Designing a minibinder for a Parcubacteria HEPN domain protein

The target is a HEPN domain-containing protein from the Parcubacteria group, and the sequence used may cover just one domain of it. Its binding site is mostly helical, with a small hydrophobic patch set among charged side chains.

Target sequence: MPKLDVPTKTINKSQYKNYLQKANEFFSAMRDAYLDEIWNAVALNAVHAAVSANDAFCTYHYGVRCVSPKHADAVKLLISLSKDEETKKNSTHLAWLINRKNLVEYEARLFTAKEAETATKHAERFLRWVKSKLS

The starting design was a helical minibinder of 85 residues: MVTKEEFEEELEKAIKEIEKKQKEVADKGLKVLEEKGGFSKDDMEDFVTDIAVVKLVAEREFKKFFKFVAEKDGIDPENYLDPFK

The predicted pose of the binder on its target:
Amino acid sequence: MPKLDVPTKTINKSQYKNYLQKANEFFSAMRDAYLDEIWNAVALNAVHAAVSANDAFCTYHYGVRCVSPKHADAVKLLISLSKDEETKKNSTHLAWLINRKNLVEYEARLFTAKEAETATKHAERFLRWVKSKLS
Amino acid sequence: MVTKEEFEEELEKAIKEIEKKQKEVADKGLKVLEEKGGFSKDDMEDFVTDIAVVKLVAEREFKKFFKFVAEKDGIDPENYLDPFK
């Protein structure tokens, strides 16, 4: 196993199914929040969907998951474990979600409708990509 | 009770919002064609996601419309919002 800067836990690869189920549940909650125009809930569920999808990916392919309290470490883990260009490209969806959540929390403000819609797009793209790698 | 005028006005609001989002997505796609002469794989994936957002907007707007009509007639809208869930 490569030397990692991110705290991880070894986990049975079959557990990826639980993380994928969580990702799908958060994605569904994100969609429901969008229908109700609850922009903060859209964005936060988008983040949780993407983080759970990342856990599914890392568990499926590498038998590890990120245990860091910092969501940004999930991006670091992803690109350190899978170094191909496709993973780097798709990791930007996860990174955008985490960075935007951190920015909005730092500014102590609400997510806008536009930010929530953008978050929805990034979550859909990332989850679709992860699912394509779990078959 | 909902009147004909109220029904038509609220339905038109919903259609207008959906058409606005459709136009945004269509204009973005046309701009890609004009600037690049075609869609890369990346452009297509963005376009697919944009279309998925149009579907969400349509679902949201018709939910609002059904709620409006149901509330005007004293009907609990929850019985009719997600018959297939």

All the structures and outcomes described here came from a computational model, and remain predictions that no experiment has checked.

The binder's second helix lay across the site. One end faced the target's K89, R125 and R128, the middle crossed E117, K121 and E124, and the other end met Y34, L35, D36 and E37. Each variant was made from the best design so far and compared with it. Edits always refer to the binder.

The first variant was V53F, at a valine that rested against the target's E117 and K121. It ranked better and became the best design so far. The phenylalanine kept those contacts and also reached Y34 and T120. Its ring probably filled space that valine left open between the tyrosine and the carbon stems of the charged residues.

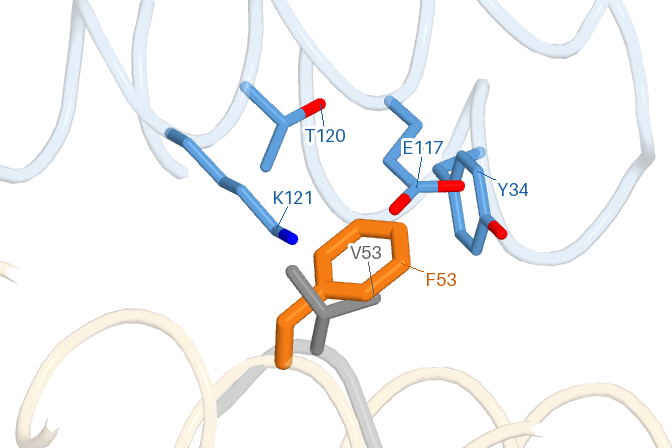
V53F with the target's Y34, E117, T120 and K121; in the close-ups the old side chain is gray, the new one orange and target residues blue. Throughout, dashed lines are the polar contacts of just the one model drawn; the text follows the consensus of the predictions, so the two can differ.

E78D shortened an acid in the binder's third helix that had no lasting contact with the target. The ranking hardly moved, and the edit was dropped. The aspartate stayed clear of the target too.

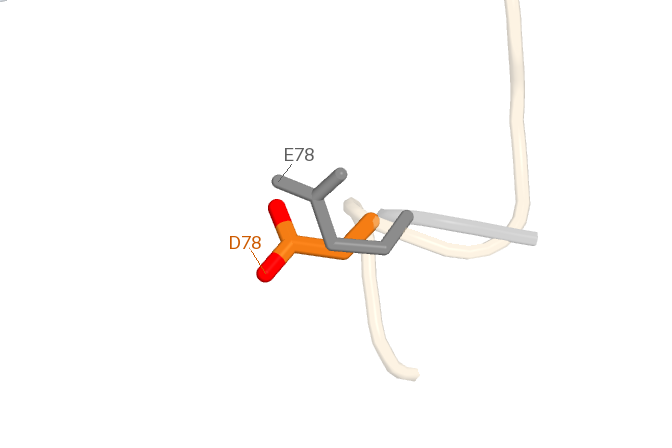
E78D, with no target residue near enough to draw.

F53K and L56D came together, replacing the ring and a leucine that lay against the target's Y34 and L35. This variant ranked far worse, and the model could not place it reliably. Putting charges on the hydrophobic patch was a likely cause, though the blame could not be divided between the edits.

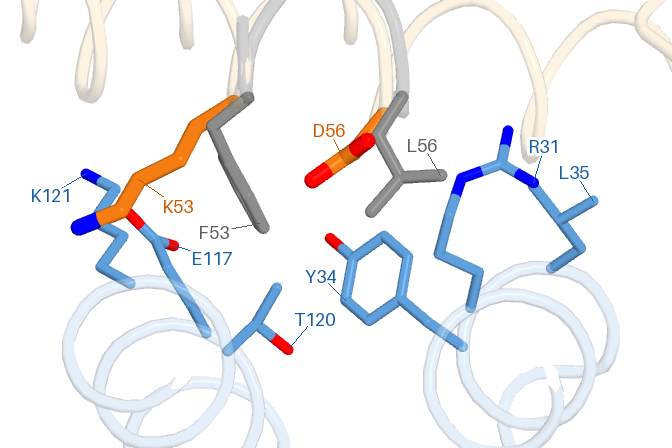
F53K and L56D laid onto the earlier design's pose, with the target's R31, Y34, L35, E117, T120 and K121.

F53V with L56V put smaller hydrophobic residues at the same two positions around Y34. The result ranked far worse, again with an uncertain placement. Hydrophobicity alone was apparently not enough, and the side chains may also have needed the size to reach the patch.

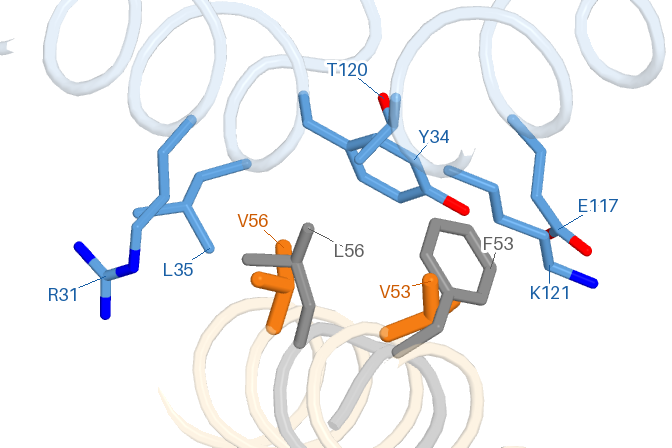
F53V and L56V with the target's R31, Y34, L35, E117, T120 and K121.

Next came R60K with E71K. The binder's R60 hydrogen-bonded to Y34 and lay against it, L35 and E37, while E71 had no steady partner. The pair ranked better, and both edits were carried forward. K60 kept the packing, reached the target's W39 and formed a salt bridge with E37, whereas K71 stayed out of contact. That made the lysine at 60 the easier explanation, but neither edit was tested alone.

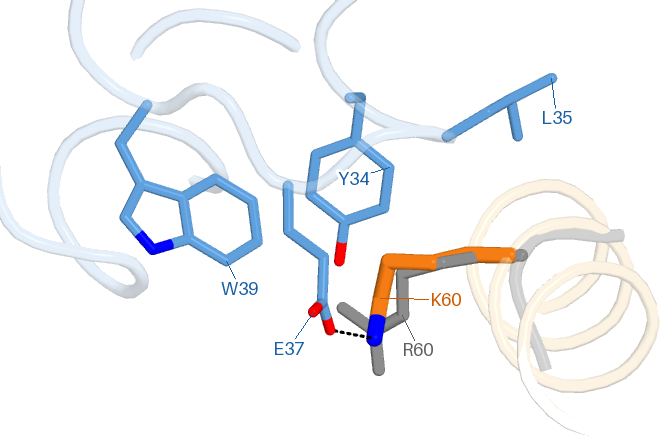
R60K with the target's Y34, L35, E37 and W39.

E24N removed a binder acid that sat near the target's like-charged E117, and in the same variant K60N replaced the lysine spanning Y34, L35, E37 and W39. Together they ranked far worse. N24 made no steady contact. N60 traded the salt bridge for a hydrogen bond and missed W39, and the binder's V57 and K64 also lost packing. A short polar residue may have covered this patch poorly, although E24N could have contributed.

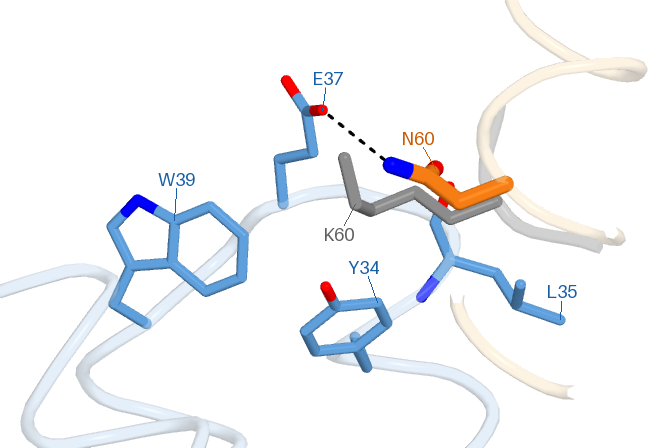
K60N with the target's Y34, L35, E37 and W39.

V57I enlarged a valine that touched the target's Y34. It ranked worse. Isoleucine touched the same tyrosine and nothing new, so the contacts offered no clear explanation.

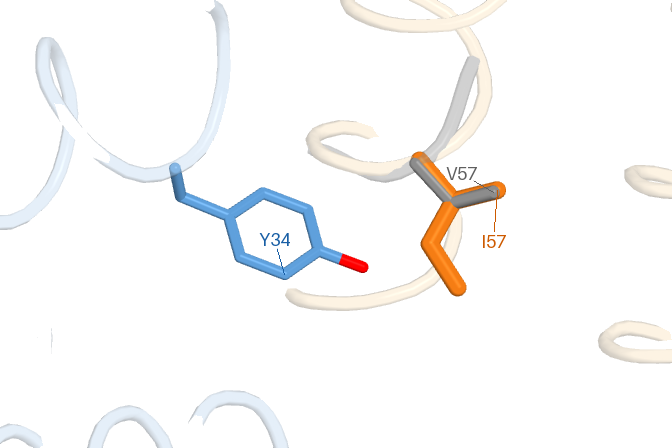
V57I with the target's Y34.

D42E lengthened a binder acid that formed salt bridges with K89 and R125. With the ranking about the same, D42 stayed. Glutamate made both bridges and also leaned on K89, which suggested that either acid could serve.

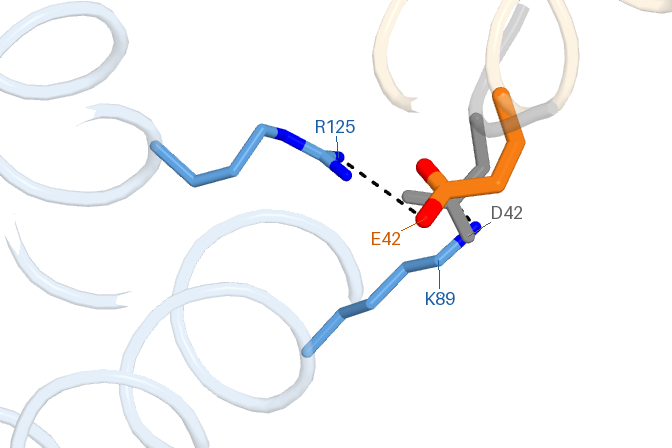
D42E with the target's K89 and R125.

F65L changed a second-helix residue that had no regular contact with the target. The variant ranked level with the best design so far and was set aside. The leucine found no partner on the target either.

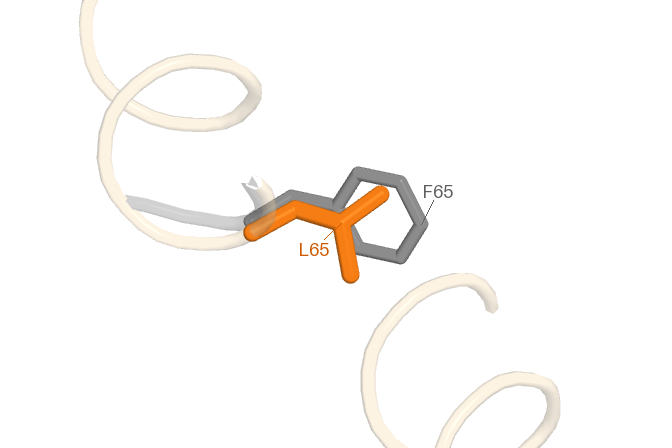
F65L, with no target residue near enough to draw.

K60L removed the charge from the lysine that bridged to E37 and lay against Y34, L35 and W39. It ranked about the same, and K60 was retained. Leucine still packed against Y34, L35 and E37, and the binder's K63 gained a hydrogen bond to the backbone of L35. The salt bridge and the W39 contact therefore seemed dispensable when a hydrophobic side chain covered the rest.

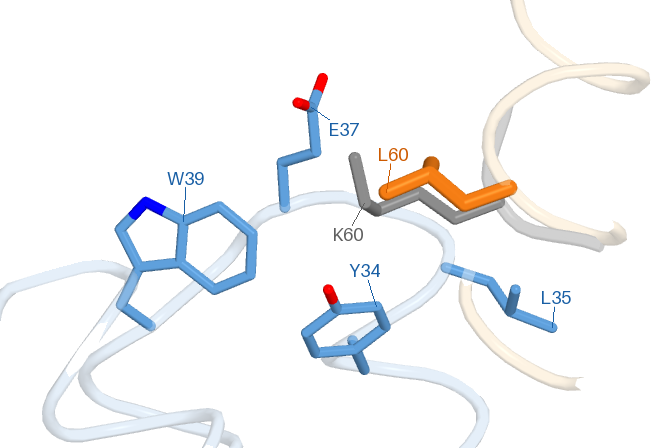
K60L with the target's Y34, L35, E37 and W39.

E12D, at a position with no steady contact, was paired with E59M, at an acid that bridged to the target's R31 and touched L35. The ranking showed no real change, and neither edit was kept. D12 remained out of contact, and methionine still touched L35, so the bridge to R31 appeared to matter little.

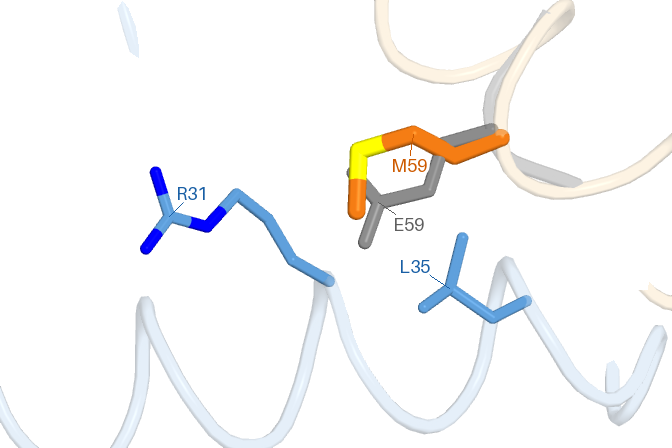
E59M with the target's R31 and L35.

K21A and K60M replaced two binder lysines, one paired with the target's E117 and the other with E37. The variant ranked far worse, and no dependable arrangement of the complex emerged. Since leucine had been tolerated at 60, losing the K21 salt bridge was a plausible cause, but methionine or the combination could also have been responsible.

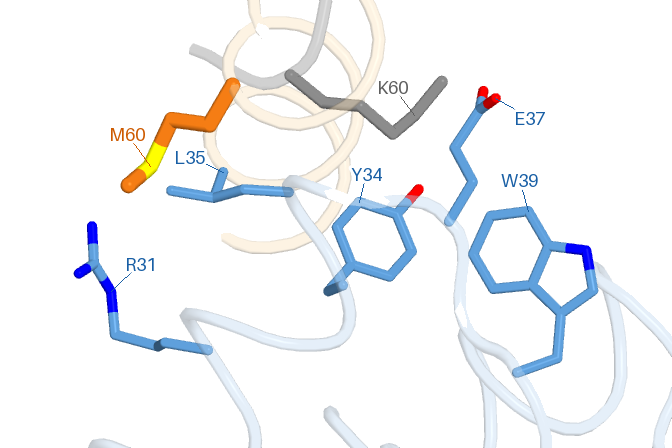
K60M laid onto the earlier design's pose, with the target's R31, Y34, L35, E37 and W39.

F53V with K60R restored the starting residues at two positions that both touched Y34. This ranked far worse. Valine reached only E117 and K121, and arginine kept a bridge to E37 but missed Y34 and W39. Since E71K was still present, the result suggested that the earlier gains lay mainly with the residues covering the tyrosine.

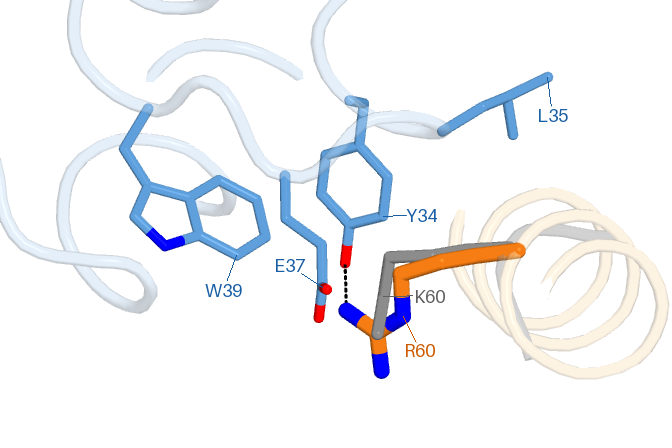
K60R with the target's Y34, L35, E37 and W39.

T49Q altered a threonine that packed against the target's K121 and R125 and hydrogen-bonded to E124 and R128. The variant ranked worse. Glutamine gained a hydrogen bond to the backbone of K121 but lost the one to R128, and the binder's D42 lost its bridge to R125. The longer side chain may have unsettled the surrounding polar network.

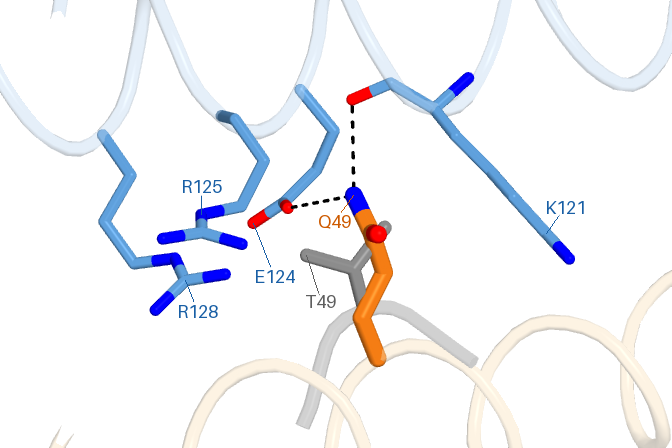
T49Q with the target's K121, E124, R125 and R128.

L56E put an acid in place of the leucine on Y34 and L35. On its own, this edit ranked far worse. The glutamate formed a salt bridge with R31 and still touched Y34, but it lost L35, and the binder's D42 and E45 lost contacts farther along the helix. The new bridge was probably poor compensation for leucine's hydrophobic packing, in line with the other variants at 56.

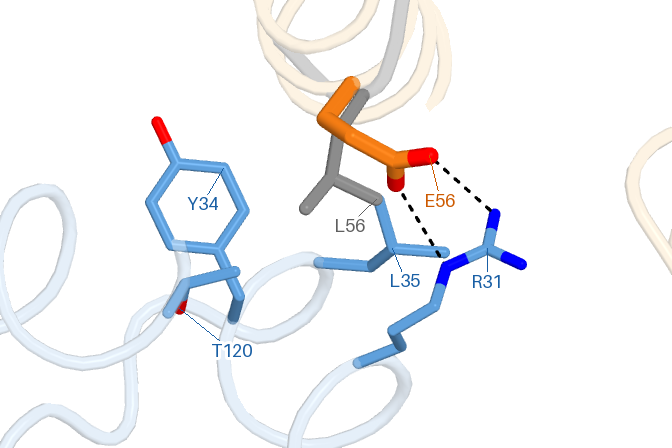
L56E with the target's R31, Y34, L35 and T120.

A52E replaced an alanine that had no steady contact with the target. It ranked better and joined the best design so far. The glutamate packed against the target's E124, while the binder's T49 lost its hydrogen bond to that residue. Added contact surface may have helped, but two neighboring acids would normally repel, and the contacts did not really account for the gain.

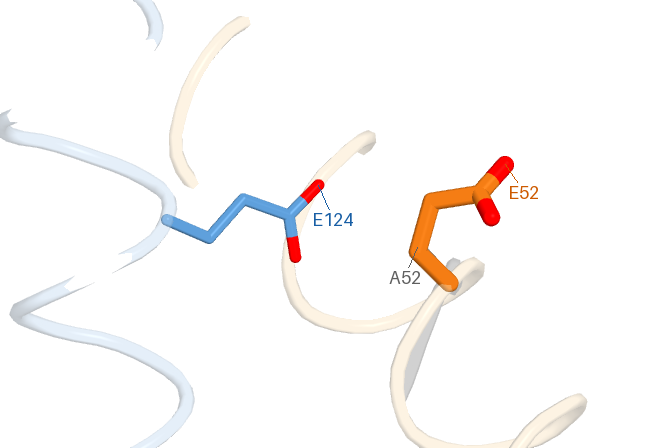
A52E with the target's E124.

E59M was then tried alone, at an acid that by now touched only L35. It made no appreciable difference to the ranking and was not adopted. Methionine held the same contact, so the charge at 59 again seemed unimportant.

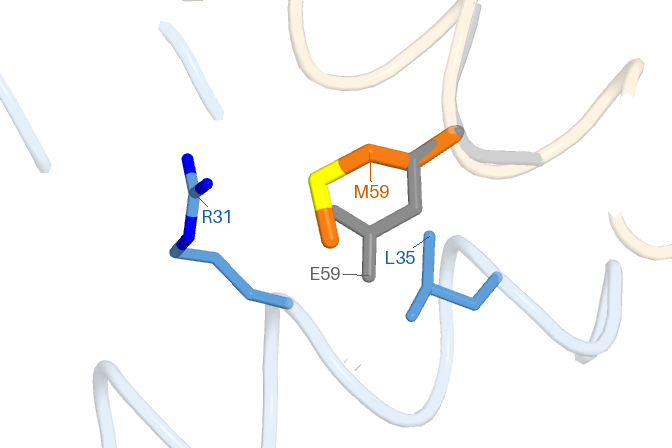
E59M with the target's R31 and L35.

E61N neutralized a binder acid close to the target's E37. The two designs ranked about equally, and E61 remained. Asparagine made no steady contact, and the binder's K67 lost a bridge to D36. Either the repulsion had been mild or that loss offset its removal.

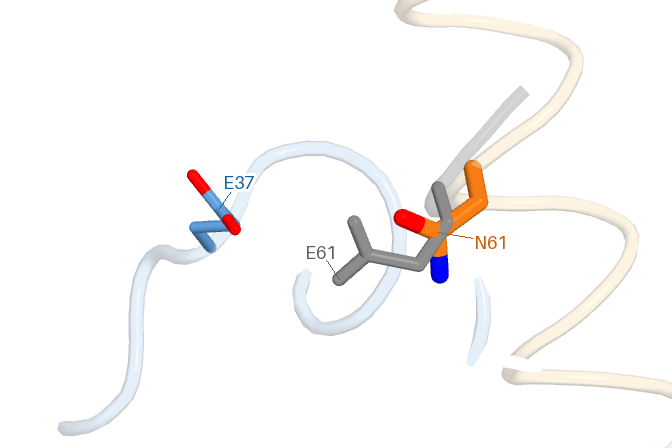
E61N with the target's E37.

D42A removed the acid that bridged to the target's K89 and R125. It ranked worse. Alanine only grazed K89, and the binder's E45 switched its salt bridge from R128 to R125. Given that glutamate had been tolerated at 42, the negative charge was probably what counted.

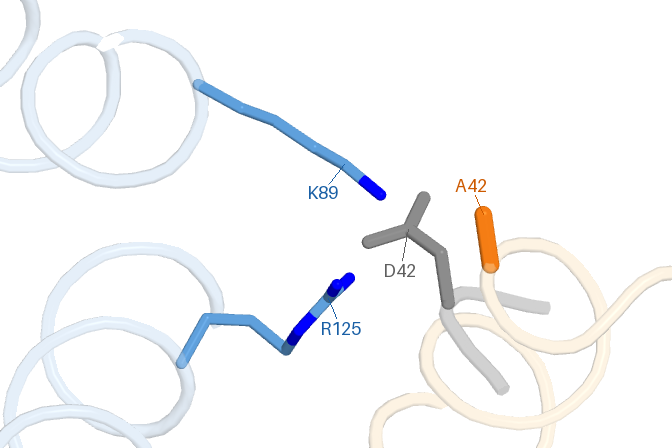
D42A with the target's K89 and R125.

The best design overall carried A52E, V53F, R60K and E71K. It ranked far better than the start, and its interface was predicted with confidence.

Final sequence: MVTKEEFEEELEKAIKEIEKKQKEVADKGLKVLEEKGGFSKDDMEDFVTDIEFVKLVAEKEFKKFFKFVAKKDGIDPENYLDPFK

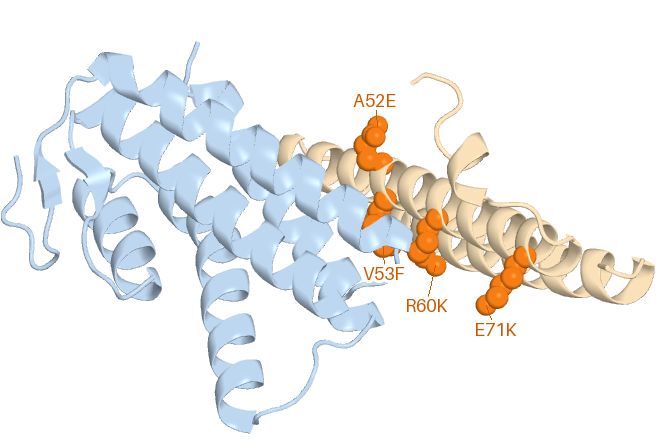
The final complex, with the target pale blue, the binder pale orange and side chains that differ from the start as orange spheres.

For this target, the predictions favor sizeable hydrophobic side chains around Y34 and L35, with phenylalanine at binder position 53 and leucine at 56. Beside them they prefer valine to isoleucine at 57, and a residue at 60 that packs across Y34, L35 and E37, which lysine and leucine did about equally well. Toward the basic end of the site they favor an acid at 42 facing K89 and R125, a compact threonine at 49 and, for less obvious reasons, glutamate at 52. Keeping K21 opposite E117 looks prudent, though it was never tested alone.

The predictions argue against charged or smaller residues at 53 and 56, a neutral alanine at 42, glutamine at 49 and possibly a short polar residue at 60. The edits at 59 and 61, like those at 65 and 78 away from the target, left the ranking much as it was.